Q: The target is RNA 2',3'-cyclic phosphodiesterase from Bacillaceae: MTKTHFFYALTLPDETKGFLKQTSERIKSEFAFKKWLHQDDYHITLAFLGDAPEEMRQKSLEFVNDALTEASRIDLQLDNIGIFGNVETPRILWAGMKPSEQLNNLRKKIYVACEEACFTLDKKPFKPHITLARKFTENAFQLHRMQELADISNRAHRFQGAAVTLYQTHLGQAPSYQPIATFSLKKRV

The starting nanobody, numbered sequentially along its chain, is: QVQLVESGGGLVQPGGSLRLSCAASGFLFDFYDMAWFRQAPGKEREGVSWLDNYTDDATYVDSVKDRFTISRHNANNTVYLQMNMLKPEDTAIYYCAAGMGKGNFGKPSAVAYWGQGTQVTVSS

All structures and effects on binding here come from computation, not experiment.

What does the binder mutant Asp56Gln/Met100Leu/Tyr113Thr do?

A: It ranks far worse, with no reliable pose. Originally, Asp56 in CDR2 pairs with target Arg91. In CDR3, Met100 packs against target Phe48, and Tyr113 hydrogen-bonds to target His5 and Asp51. No single change can be blamed.

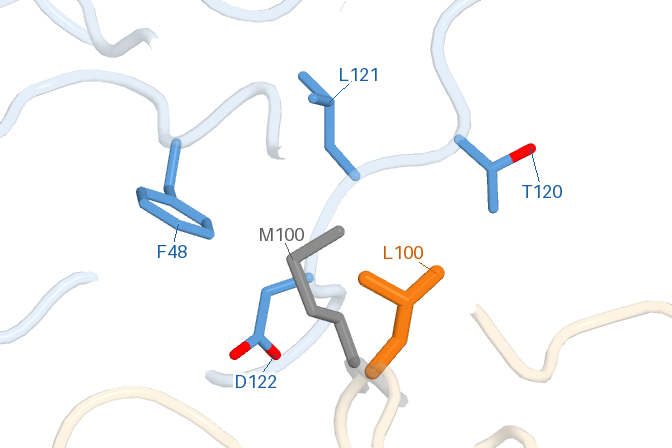
Met100Leu, overlaid on the earlier pose near target Phe48, with the old side chain gray, the new orange and target residues blue. The close-ups each come from a single predicted structure, whose polar contacts are dashed; the description keeps to bonds found in a majority of the models.

Q: What about Tyr32Glu in CDR1?

A: This is predicted to be strongly deleterious. The tyrosine rests on target His5 and Phe48 and hydrogen-bonds to the histidine. The mutant's placement is uncertain, but a carboxylate probably suits this aromatic patch poorly.

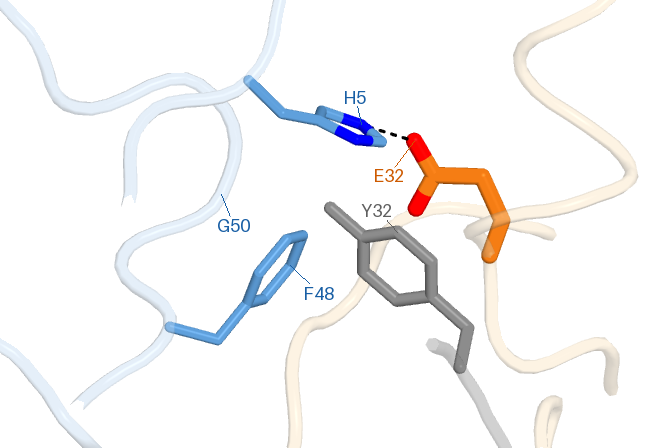
Tyr32Glu near target His5 and Phe48.

Q: And Tyr32Phe/Tyr113Arg?

A: The pair ranks worse, without a trustworthy pose. Phe32 keeps the ring but lacks the hydroxyl, and Arg113 replaces the other tyrosine bonded to target His5. Either could be responsible.

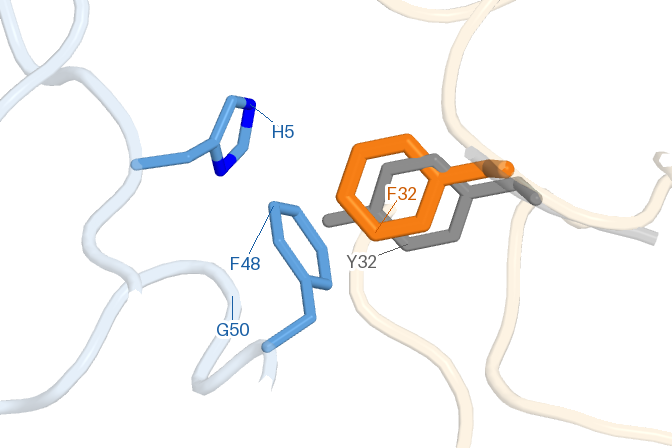
Tyr32Phe beside target His5 and Phe48.

Q: How does Gly101Tyr/Asn104Trp/Tyr113Gln fare?

A: It ranks worse. Binder Gly101 and Asn104 lie by target Lys123, and Tyr113 is again replaced. Two large rings might crowd CDR3, but the pose is too uncertain to tell.

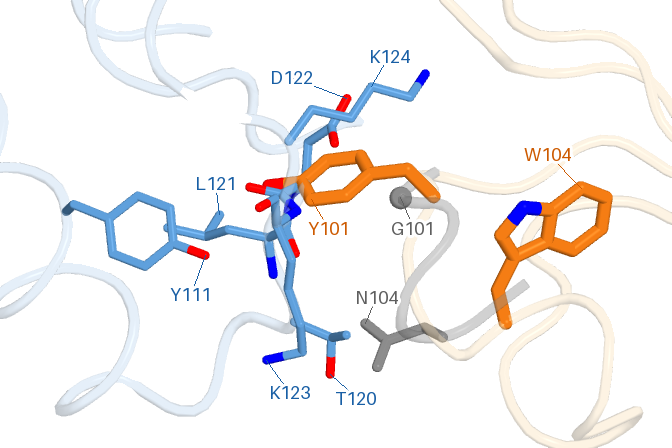
Gly101Tyr and Asn104Trp, overlaid on the earlier pose near target Asp122 and Lys123.

Q: What happens with Leu28Val/Tyr54Gly/Tyr113Phe?

A: The prediction is strongly deleterious, with no dependable pose. In the running best, Leu28 in CDR1 contacts target Thr169 and Leu171, while Tyr54 in CDR2 contacts target Phe84 and His129. Both side chains shrink, and Tyr113 loses its hydroxyl.

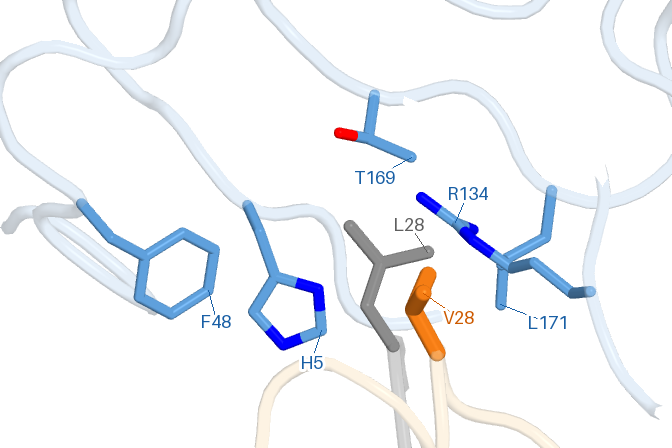
Leu28Val near target Thr169 and Leu171.

Q: And Gly26Ile/Asp56Ser?

A: It ranks far worse and cannot be placed confidently. Gly26 in CDR1 only grazes target Lys3 and Leu171. Added bulk there could matter, as could removing the charge that pairs Asp56 with target Arg91.

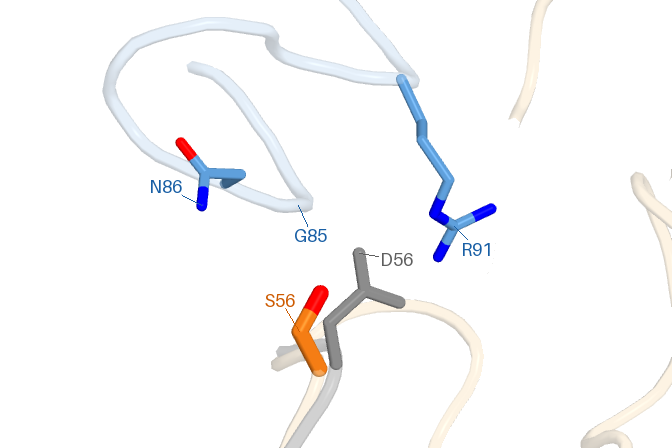
Asp56Ser, overlaid on the earlier pose near target Asn86 and Arg91.

Q: What does Tyr54Gly do alone?

A: It too ranks far worse, with an unresolved pose. Glycine could still make the backbone hydrogen bond to target Gly85, so lost packing on target Phe84 or a floppier loop is the likelier cause.

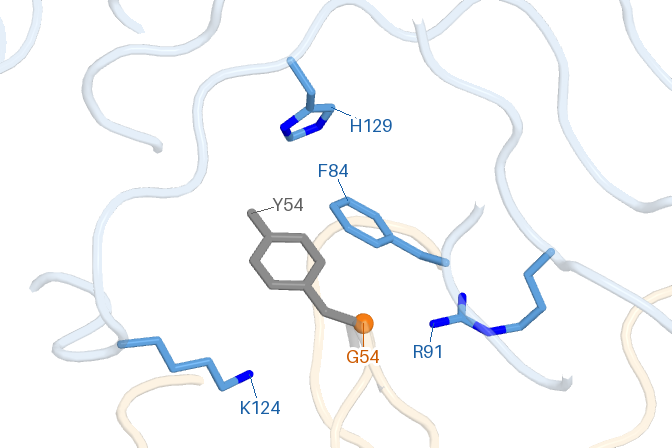
Tyr54Gly, overlaid on the earlier pose near target Phe84 and His129.

Q: What about Gly26Asp?

A: This is predicted to be beneficial and becomes the running best. Where glycine offered little, aspartate forms a salt bridge with target Lys135. Binder Phe27 also settles against target Lys3, Thr4 and Leu171, while binder Leu28 loses its packing. The gain plausibly reflects both charge pairing and a reseated CDR1.

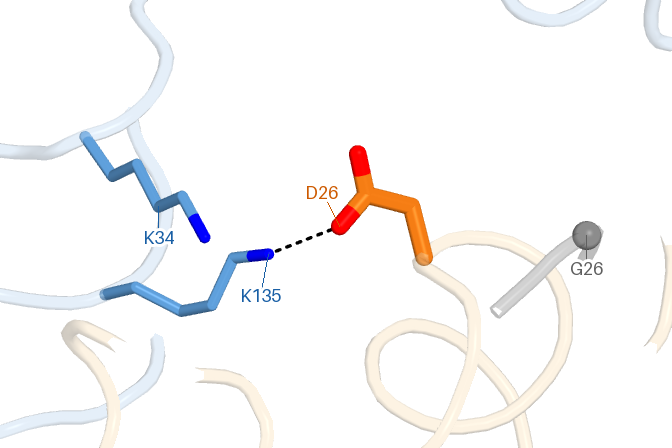
Gly26Asp near target Lys34 and Lys135, with the old binder overlaid on the new pose.

Q: On that background, how does Asn53Tyr/Tyr113Phe do?

A: It ranks better, and both changes carry forward. Tyr53 in CDR2 keeps asparagine's backbone hydrogen bond to target Arg91 and adds packing on target Arg91, Ile92 and Lys124. Neighboring Tyr54 gains contacts with target Lys124, Pro125 and Lys127, though binder Asp52 loses a salt bridge. Position 113, previously against target Lys3, now has no lasting contact. The contacts point to Tyr53 but cannot separate the two changes.

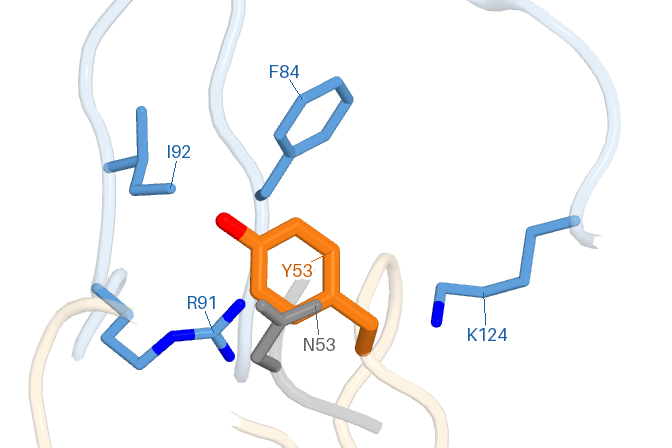
Asn53Tyr among target Arg91, Ile92 and Lys124.

Q: And Phe29Tyr/Met100Arg/Lys102Thr?

A: Predicted to be beneficial, this becomes the running best. Arg100 retains methionine's packing on target Phe48 and adds a salt bridge to target Asp122. Position 29 in CDR1 still leans on target Lys135, and 102 in CDR3 still skims target Lys123. The new charge pair may help, but it is not isolated.

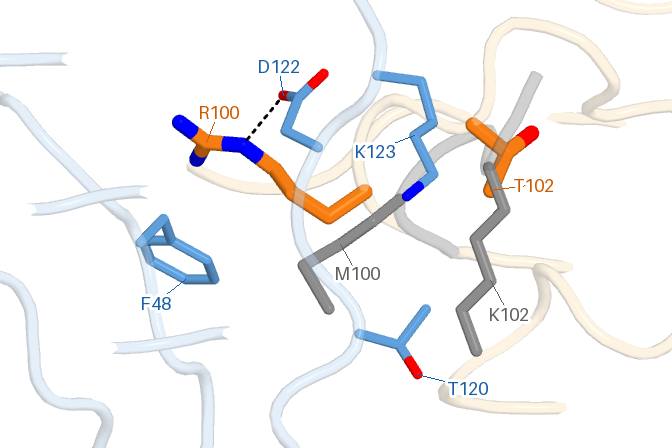
Met100Arg and Lys102Thr near target Phe48, Asp122 and Lys123.

Q: What about Asp56Tyr/Thr102Gln?

A: It ranks far worse. Tyr56 still packs on target Gly85 and Asn86, but loses the salt bridge to target Arg91 and a hydrogen bond to the Asn86 backbone. Gln102 reaches target Lys124, while binder Tyr53 and Tyr54 shed contacts. Every mutant replacing Asp56 has ranked far worse, which suggests the acid matters, although it never changes alone.

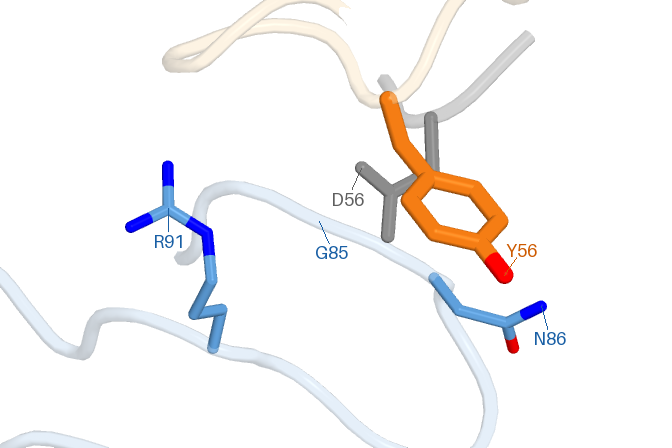
Asp56Tyr beside target Gly85, Asn86 and Arg91.

Q: How does Phe27Ser/Phe31Leu/Tyr53Phe compare?

A: The predicted effect is strongly deleterious. Ser27 keeps only target Leu171 from the phenylalanine's broad patch. Leu31 in CDR1 scarcely reaches target His5 and Arg134, where the ring had packed. Phe53 trades target Ile92 and Lys124 for Phe84. These losses may add up.

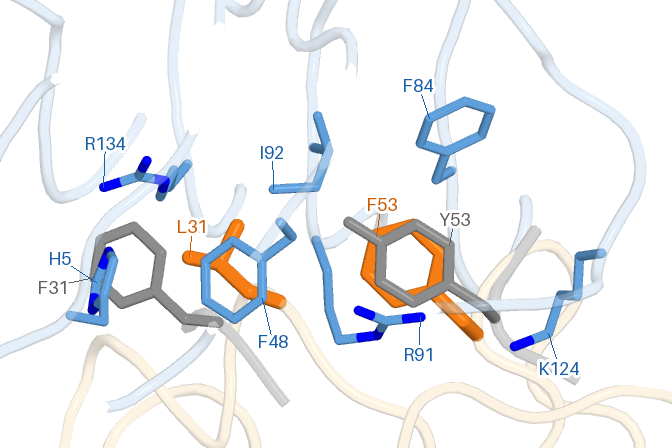
Tyr53Phe and Phe31Leu with target His5, Phe84, Ile92, Lys124 and Arg134.

Q: And Tyr54Glu/Arg100Leu?

A: This is predicted to be neutral, so the running best stays. Glu54 keeps contact with target Phe84 and Gly85 and forms a salt bridge with target Lys127, but gives up Lys124 and Pro125. Leu100 still packs on target Phe48 without pairing with Asp122. Gains and losses may cancel, and neither original residue appears indispensable.

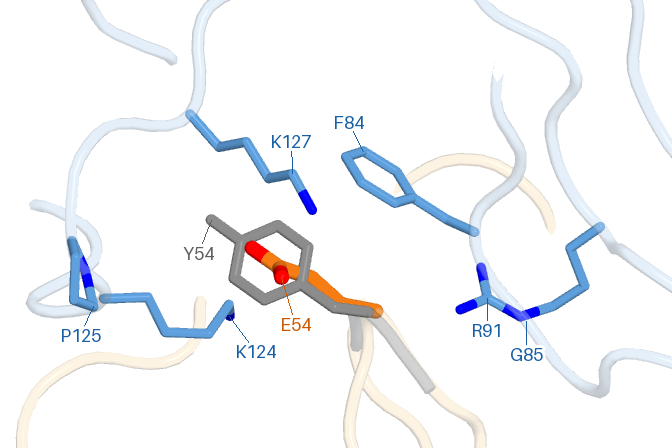
Tyr54Glu near target Phe84, Gly85 and Lys127.

Q: What does Asp26Gly do?

A: It ranks far worse. Salt bridges to target Lys35 and Lys135 disappear, and binder Phe27 and Tyr29 lose packing. This supports the inference that Asp26 anchors CDR1 to the lysines.

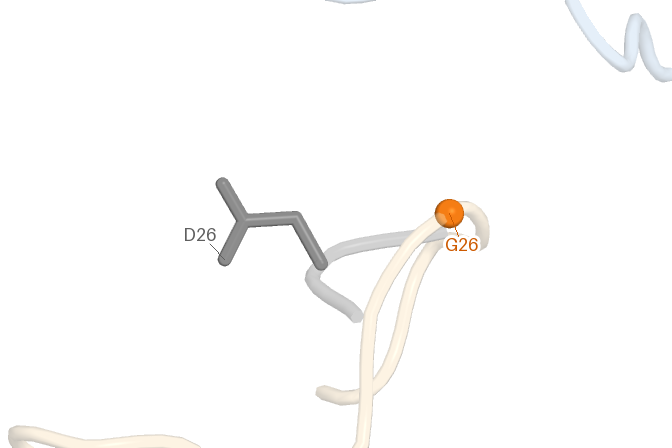
Asp26Gly, with the old binder overlaid on the new pose and no target residue near enough to draw.

Q: And Tyr53Leu?

A: The change is predicted to be deleterious. Leucine keeps the backbone bond to target Arg91 but loses packing on target Ile92 and Lys124, and binder Tyr54 loses contacts too. Tyrosine's longer reach seems to fill this site and position its neighbor.

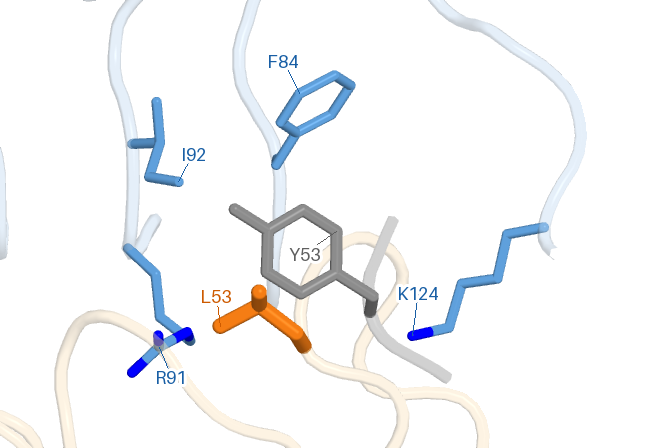
Tyr53Leu among target Arg91, Ile92 and Lys124.

Q: What about Phe27Ser/Tyr54Phe/Gly101Leu?

A: It ranks about the same and is not kept. Ser27 loses nearly all its contacts. Phe54 preserves the ring's packing but drops the hydrogen bond to target Pro125, and Leu101 loses glycine's backbone bond to target Lys123. Binder Phe31 gains target Phe48, but the contacts do not really explain the tolerance.

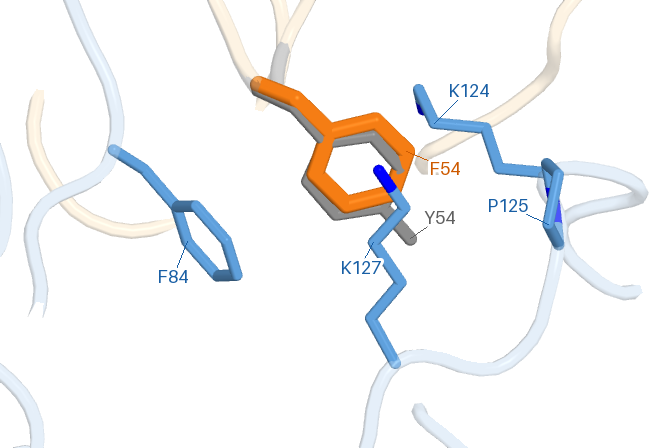
Tyr54Phe near target Phe84, Lys124, Pro125 and Lys127.

Q: Which design is best overall?

A: The one carrying Gly26Asp/Phe29Tyr/Asn53Tyr/Met100Arg/Lys102Thr/Tyr113Phe, which ranks far better than the start and has a confidently predicted interface: QVQLVESGGGLVQPGGSLRLSCAASDFLYDFYDMAWFRQAPGKEREGVSWLDYYTDDATYVDSVKDRFTISRHNANNTVYLQMNMLKPEDTAIYYCAAGRGTGNFGKPSAVAFWGQGTQVTVSS

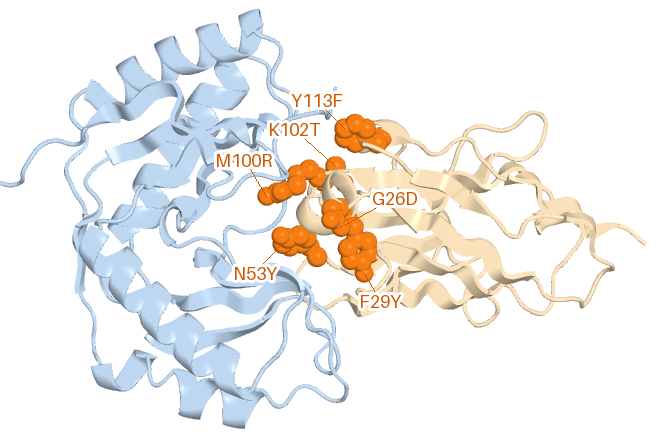
The final complex, target pale blue and binder pale orange, with side chains that differ from the start as orange spheres.

Q: What does this target want from a binder?

A: The predictions favor acids facing its basic residues. Binder Asp26, paired with target Lys35 and Lys135, has the clearest support. Asp56 at target Arg91 is supported only by combined changes. Binder Asp30 and Asp33 also pair with target lysines, but are never varied.

Packing matters alongside charge. The predictions favor binder Tyr53 against target Ile92 and Lys124, Tyr32 against target Phe48, and possibly Phe31 against target His5 and Arg134. Position 54 appears to need a side chain reaching target Phe84, with glutamate and phenylalanine tolerated in combinations. Binder positions 27 and 100 look more forgiving.

They disfavor glycine at binder positions 26 or 54, glutamate at 32, leucine at 53 and, less certainly, removing the acid at 56.